# Reshaping a nanobody against a bacterial sliding clamp subunit

## The starting design

Our target is the beta subunit of DNA polymerase III from Azospirillaceae, or possibly one domain of it. In bacteria this protein forms the ring that holds the polymerase on DNA.

Target sequence: MNPEQAVSKLRAHEAELHRAGVAHLFLVGDSVPAERGGGVELFLDTHDPRFSLIELADIQDRVRAILGRQSDVVTRDSLHPRLRNRIEAEALCVF

The binder is a nanobody, numbered sequentially along the chain shown.

Starting design: QVQLQESGGGLVQAGGSLRLSCTTSGLTSTIVNLSWFRQAPGEEREFVGAIVKILGLTDYADSVKGRFTISRDNAKNTFYLQMNSLKTEDTAVYYCAAIGAGSNADDEGNYYWGQGTQVTVSS

Predicted structure:
Amino acid sequence: MNPEQAVSKLRAHEAELHRAGVAHLFLVGDSVPAERGGGVELFLDTHDPRFSLIELADIQDRVRAILGRQSDVVTRDSLHPRLRNRIEAEALCVF
Amino acid sequence: QVQLQESGGGLVQAGGSLRLSCTTSGLTSTIVNLSWFRQAPGEEREFVGAIVKILGLTDYADSVKGRFTISRDNAKNTFYLQMNSLKTEDTAVYYCAAIGAGSNADDEGNYYWGQGTQVTVSS
């Protein structure tokens, strides 16, 4: 699955993901063939002050079902501050 | 809940090498960042380097760039700090620290910490 296909699949479920607590969703490249056993990597923003690991786990399960692949979803704030800008520069905005 | 245990510390002569391990257990799939810190006697704890799970990106303090390398082995739930060209000023207790998904990484109070391992570099 290339990045454009992954973005398209996720966008088709934008309303579902918004209801689960996702304000903005970003796909970080899955371009290394040697990491074929690895998953798709994403980060999100949320505007919900009650957002917790429960919601994040639910969103991760939904993303895995949508893509049919191992996927990891984290919040933007959990990215290491020294590396956050570099990761954001590699990201594709899904919505 | 994540638990961290450092190992591999010891005594080494200046110019030598040492590899530290940080073995992780518990909810290890939630780890987003793994960092190494060190603290010399009478000094504040200082950042050594970090690795982020996403893209496998690393960053290092200027004092160790080119000499230290962070890597990971996902099958063993272990991160490594390879320390080369060691200097006496590298003498410290080394800690690994991790943060999970959903936590704010700007606040070190949100990190899980290991117990530390002593590295002593003799001249």

Every structure here, and every verdict on whether a change helped, was computed; none was tested by experiment.

In the model, the starting nanobody used all three CDRs. In CDR1, the Asn33 side chain hydrogen-bonded to the backbone of target Ser78 and His80, while Val32 lay against target Val74 and Ser78. In CDR2, Ile54 and Leu55 met target Val28, Leu57 met target Leu83 and Arg86, and Lys53 and Asp59 formed salt bridges with target Asp72 and Arg82. In CDR3, Ser103 and Ala105 paired through their backbones with target Ser78 and Asp77, and Asp106 formed a salt bridge with target Arg84. Phe47, in the framework, covered target His80 and Arg82.

This was the first working design. Each variant was judged against the working design of its moment.

## A101Y

The first variant carried one replacement in CDR3, A101Y. The modelled interface deteriorated, and Ala101 stayed.

Ala101 had rested on target Val74. Tyr101 kept that contact and added target Leu53 and Leu56. More contact did not mean a better prediction; perhaps the large ring was simply too bulky for a place that had held a methyl group.

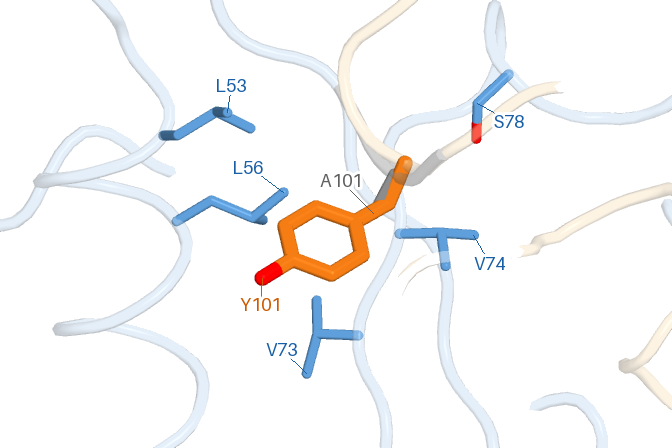
Close-up of A101Y near target Leu53, Leu56, Val73, Val74 and Ser78, with the old side chain gray, the new one orange and the target blue. Each close-up shows one of several predicted models, with close polar atoms joined by dashes; only those that persist from model to model count as bonds in the text.

## G102R

One position along CDR3, the next replacement was G102R. Here too the modelled interface deteriorated, so Gly102 was kept.

Gly102 had only brushed target Leu53, Leu56, Thr75 and Ser78. Arg102 lay against target Phe51 instead. Elsewhere, Asn33 lost its hydrogen bond to the His80 backbone, Leu55 lost target Glu90, and Val52 exchanged target Ile87 for His80. A likely reason is that a long, charged side chain suited this largely nonpolar patch poorly.

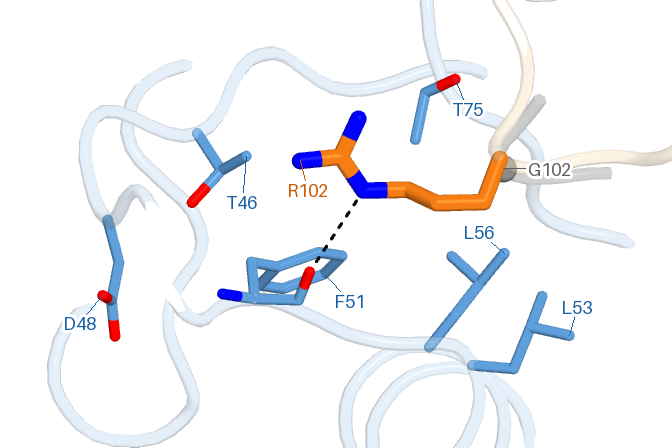
Close-up of G102R with target Thr46, Asp48, Phe51, Leu53, Leu56 and Thr75.

## N33M

In CDR1, the replacement was N33M. The modelled interface deteriorated sharply, and the working design did not change.

Asn33 had hydrogen-bonded through its side chain to the backbone of target Ser78 and His80, and had also lain against His80. The model gave Met33 no dependable position, so there were no new contacts to read. Methionine cannot replace asparagine's amide hydrogen bonds, which probably contributed to the loss.

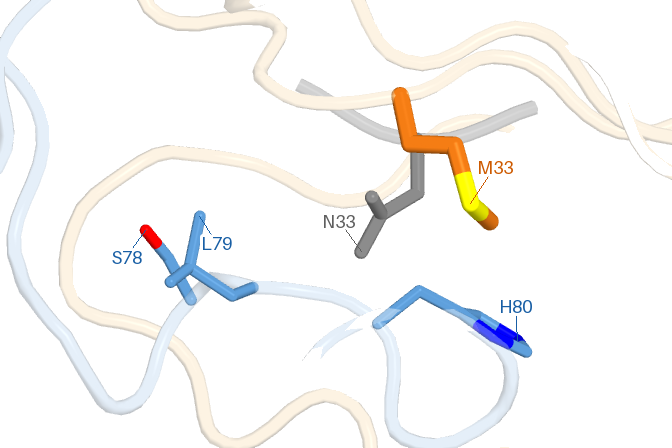
Close-up of N33M with target Ser78, Leu79 and His80.

## A105L

Back in CDR3, the replacement was A105L. Against the working design, the modelled interface became far worse, and Ala105 remained.

Ala105 had paired backbone to backbone with target Asp77 and touched Ser78. Leu105 could not be placed reliably. The backbone pairing does not depend on the side chain's chemistry, so the added size is the more likely problem.

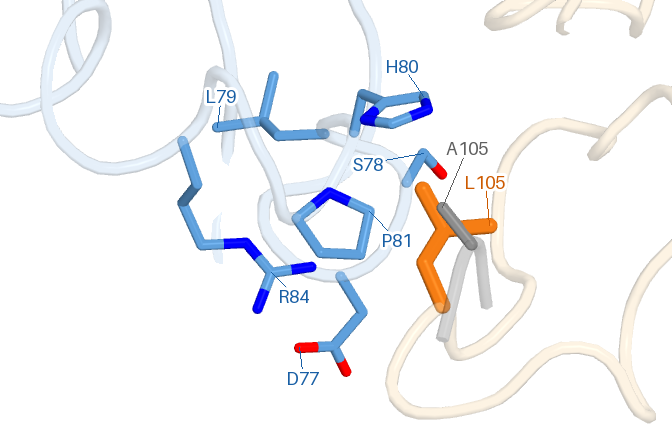
Close-up of A105L with target Asp77, Ser78, Leu79, His80, Pro81 and Arg84.

## N33Y/I54K/Y111L

This variant combined replacements in CDR1, CDR2 and CDR3: N33Y, I54K and Y111L. The modelled interface deteriorated sharply, and none of the three was carried forward.

Before the change, Asn33 held the Ser78 and His80 backbone, Ile54 sat against target Val28 and Glu41, and Tyr111 lightly touched His80. None of the new side chains had a trustworthy placement. Exchanging nonpolar Ile54 for charged lysine beside Val28 looks unfavorable, but the combination cannot show which replacement did the damage.

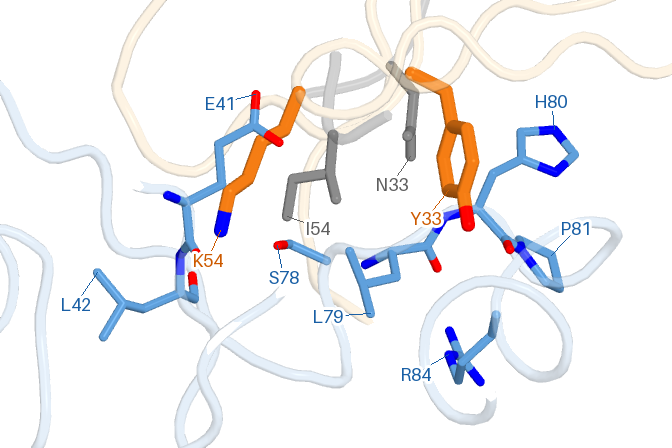
Close-up of I54K and N33Y, laid onto the earlier design's pose, with target Glu41, Leu42, Ser78, Leu79, His80, Pro81 and Arg84.

## Y111I

Next, position 111 in CDR3 was changed alone: Y111I. The modelled interface deteriorated, though less severely than in the preceding combination, and Tyr111 stayed.

Tyr111's light touch on target His80 disappeared, with no lasting contact from Ile111. Phe47 also came away from His80, Val52 shifted from target Ile87 to His80, and Leu55 lost Glu90. A new contact between Thr30 and target Leu53 did not make up for this. The loss of an aromatic ring near His80 may have mattered.

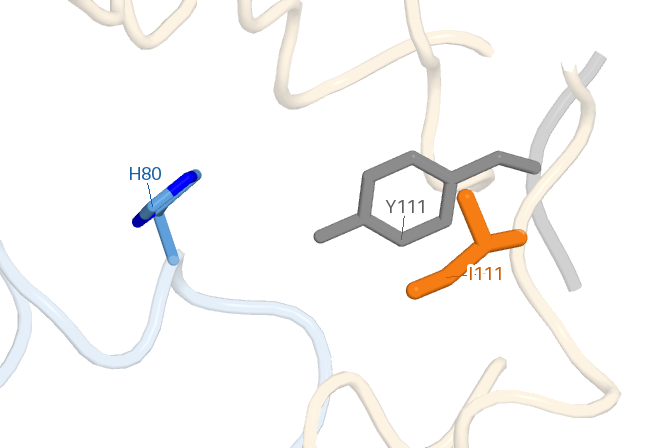
Close-up of Y111I with target His80.

## N33Q/L55N/D106K

Another combination followed, with N33Q in CDR1, L55N in CDR2 and D106K in CDR3. The modelled interface was far worse than that of the working design, which stood unchanged.

Asn33 had made its usual backbone hydrogen bonds. Leu55 had touched target Val28 and Glu90, while its own backbone hydrogen-bonded to Glu41. Asp106 had paired with target Arg84. No replacement side chain settled into a dependable position. D106K put a positive charge where a negative one had faced arginine, a plausible source of repulsion, but the blame cannot be divided among the three.

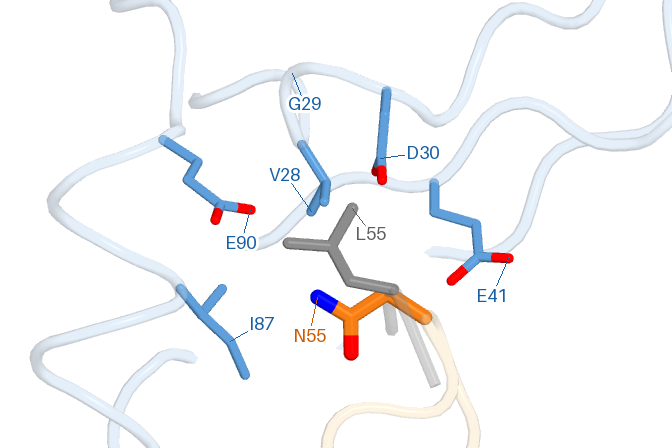
Close-up of L55N with target Val28, Gly29, Asp30, Glu41, Ile87 and Glu90.

## N33L

Position 33 then received a single replacement, N33L. The modelled interface again deteriorated sharply, and Asn33 was retained.

As with methionine, the new side chain had no reliable placement. Leucine is close to asparagine in size but cannot hydrogen-bond through its side chain, so lost polarity is a reasonable explanation here.

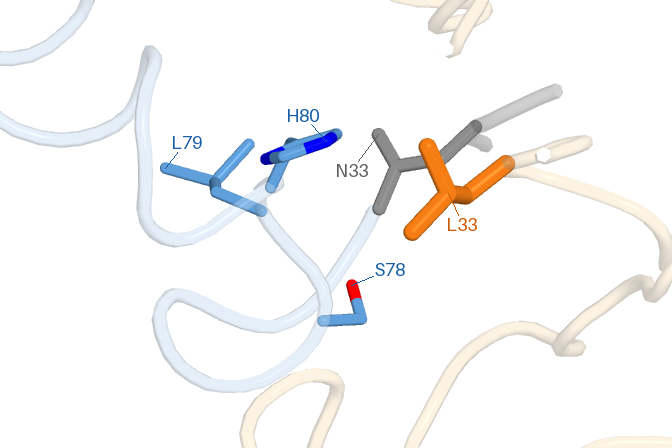
Close-up of N33L with target Ser78, Leu79 and His80.

## G102A

Position 102 in CDR3 came up again, this time as G102A. The modelled interface improved, and Ala102 entered the working design.

Where Gly102 had only grazed the target, Ala102 settled against target Ser52 and Leu53, and Thr30 in CDR1 also reached Leu53. The small nonpolar methyl group probably filled some space without crowding the site, unlike the arginine tried earlier.

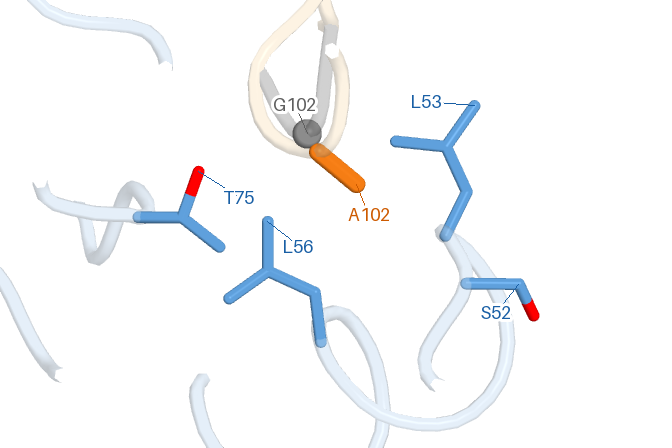
Close-up of G102A with target Ser52, Leu53, Leu56 and Thr75.

## A105L beside Ala102

With Ala102 in place, A105L was tried once more. The modelled interface deteriorated sharply, so Ala105 stayed and Ala102 remained the only accepted replacement.

The old contacts at this position were the same: backbone pairing with target Asp77 and a touch on Ser78. Leu105 again lacked a reliable placement. The neighboring methyl group had not made room for a larger side chain, which fits the earlier inference about size.

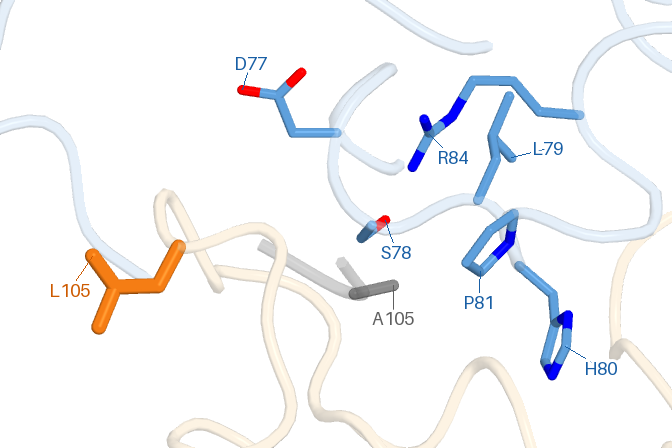
Close-up of A105L, laid onto the earlier design's pose, with target Asp77, Ser78, Leu79, His80, Pro81 and Arg84.

## V32N/I99A/G100T

The next variant joined V32N in CDR1 to I99A and G100T in CDR3. The modelled interface improved, and all three replacements were carried forward with Ala102.

Val32 had rested on target Val74 and Ser78. Asn32 kept Val74 and added hydrogen bonds to Ser78, both to its backbone and to the residue's side chain. Thr100 gained contact with target Leu53, where Gly100 had only skimmed Ser78. Ala99 gave up Ile99's faint touch on Ser78, and Asn104 lost Asp77. The new polar contacts may have helped, but the three replacements were not separated.

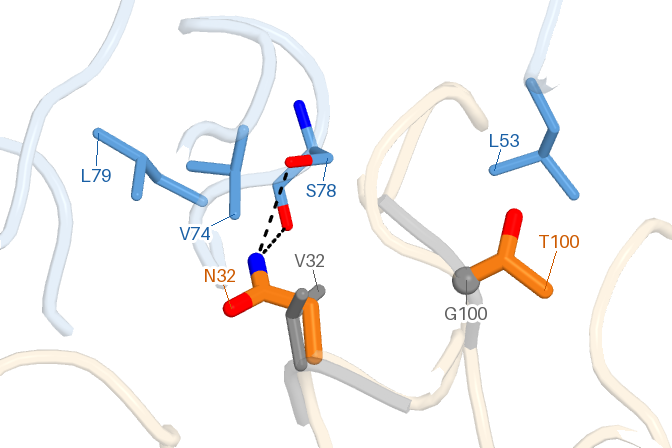
Close-up of V32N and G100T with target Leu53, Val74, Ser78 and Leu79.

## L55W

In CDR2, the replacement was L55W. The modelled interface deteriorated sharply, and Leu55 was kept.

Leu55 had touched target Val28, Asp30 and Glu90, with its backbone hydrogen-bonded to Glu41. Trp55 kept only Val28, and Lys53 lost its salt bridge with target Asp72. Tryptophan's bulk probably disturbed this part of the loop.

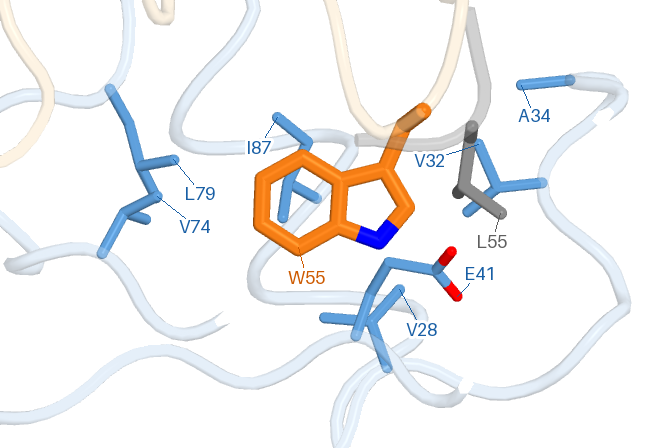
Close-up of L55W with target Val28, Val32, Ala34, Glu41, Val74, Leu79 and Ile87.

## V52T

Also in CDR2, V52T was next. The modelled interface improved, and Thr52 joined the working design.

Thr52 kept Val52's contact with target Leu83. Around it, Ile54 gained Val74, Leu55 gained Ile87 and Ala102 regained Ser52, whereas the Thr58 backbone lost its hydrogen bond to Arg86 and Asp59 lost some contact with Arg82. Threonine is close to valine in size but more polar. With contacts both won and lost, the list does not settle why the prediction rose.

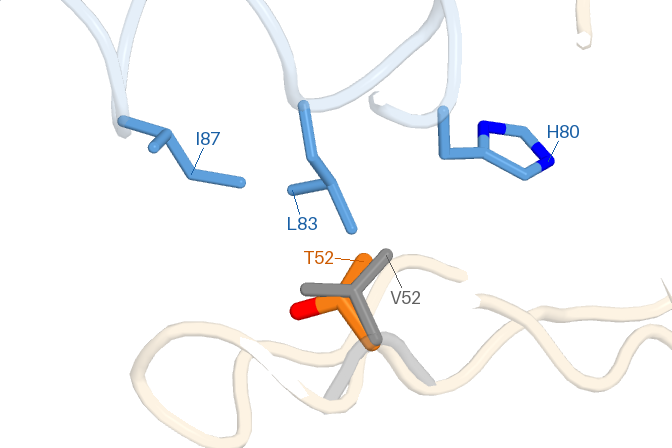
Close-up of V52T with target His80, Leu83 and Ile87.

## A101L

Position 101 in CDR3 returned with A101L. The modelled interface deteriorated, and Ala101 held its place.

Leu101 kept the contact with target Val74 and the backbone hydrogen bonds to Thr75 and Ser78, and it added Leu56. Asp59 regained contact with Arg82, but Asn32 lost Val74 and Ala102 lost Ser52. As with tyrosine, extra reach brought no predicted benefit, consistent with a preference for a small side chain.

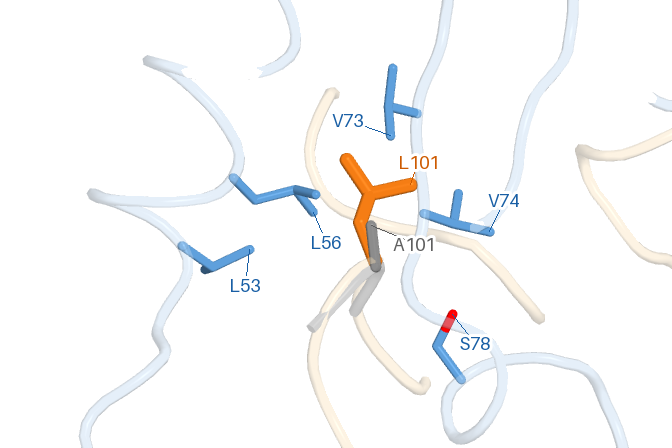
Close-up of A101L with target Leu53, Leu56, Val73, Val74 and Ser78.

## L55I

At position 55 in CDR2, the replacement was L55I. Despite the close chemical similarity, the modelled interface deteriorated sharply, and Leu55 remained.

Ile55 kept target Val28 and the backbone hydrogen bond to Glu41, but lost Ile87 and Glu90. Ala102 also lost Ser52, while Asp59 regained contact with Arg82. Both residues are nonpolar and equal in size, so side-chain shape appears to matter here.

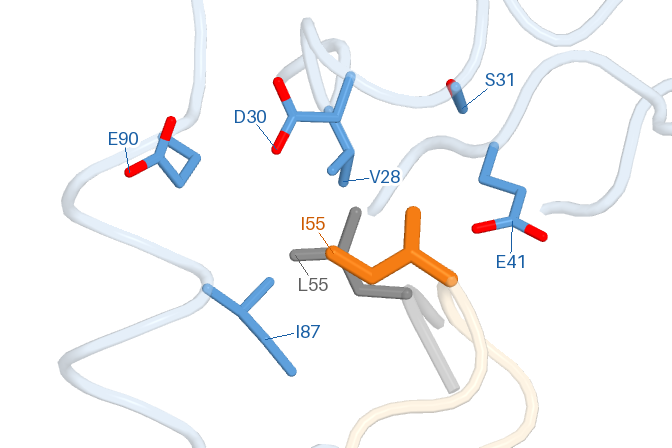
Close-up of L55I with target Val28, Asp30, Ser31, Glu41, Ile87 and Glu90.

## N32P

Finally, position 32 in CDR1 was revisited with N32P. The modelled interface was essentially unchanged, so Asn32 stayed in the working design.

Pro32 still touched target Ser78 but lost Asn32's hydrogen bonds to it and the contact with Val74. In exchange, Asn33 regained its hydrogen bond to the His80 backbone, Thr52 reached Ile87, and the Thr58 backbone again bonded to Arg86. Lys53 lost Asp72 and Ile54 lost Val74. These gains and losses may have offset one another.

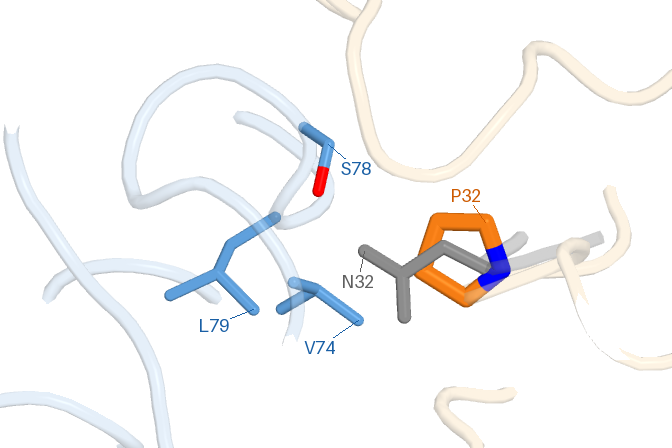
Close-up of N32P with target Val74, Ser78 and Leu79.

## The design that came out

The best design overall carried V32N/I99A/G100T/G102A/V52T. Its modelled interface was far better than that of the starting design.

Final design: QVQLQESGGGLVQAGGSLRLSCTTSGLTSTINNLSWFRQAPGEEREFVGAITKILGLTDYADSVKGRFTISRDNAKNTFYLQMNSLKTEDTAVYYCAAATAASNADDEGNYYWGQGTQVTVSS

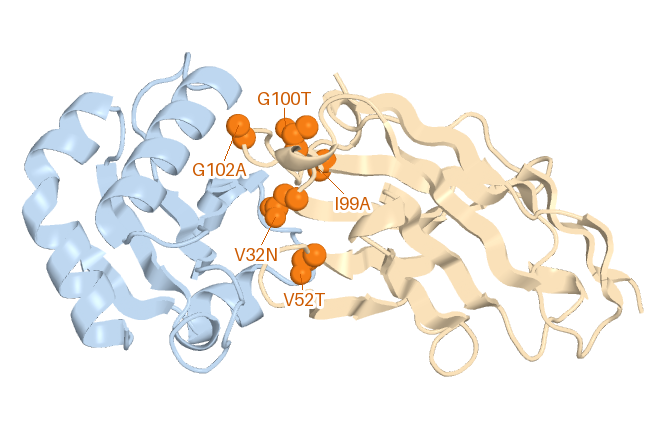
The whole final complex, with the target pale blue, the binder pale orange and the side chains that differ from the start shown as orange spheres.

## What this target wants from a binder

The predictions favor a closely fitted nanobody, with small side chains in the middle of CDR3. Position 101 favored alanine over tyrosine or leucine, even though both larger residues touched more of the target. Position 102 favored alanine over glycine, and arginine did poorly. Position 105 favored alanine over leucine on both backgrounds. Around target Leu53, Val74, Thr75, Asp77 and Ser78, the advice is to keep side chains small and preserve the backbone hydrogen bonds.

In CDR1, position 33 favored asparagine, whose side chain can bond to the backbone near target Ser78 and His80. Methionine and leucine failed alone; tyrosine and glutamine failed only within combinations, so their own effects remain uncertain. Position 32 was more forgiving, with asparagine and proline predicted to be about equal. The gain that arrived with V32N/I99A/G100T belongs to the group.

In CDR2, position 55 favored leucine beside target Val28, Ile87 and Glu90. Tryptophan and isoleucine both did badly, and asparagine appeared only in a failed combination. Position 52 favored threonine over valine. Ile54 suits its nonpolar neighbors, target Val28 and Val74, though lysine there was never tested alone.

Near target His80, tyrosine at position 111 was favored over isoleucine. Opposite charges also make sense at the edges: Asp59 facing target Arg82, and Asp106 facing Arg84. The Asp106 advice rests partly on general chemistry, because its reversal was tried only alongside other changes.

Above all, the predictions warn against choosing a replacement merely because it reaches more of the target. Here, fit counted for more than reach.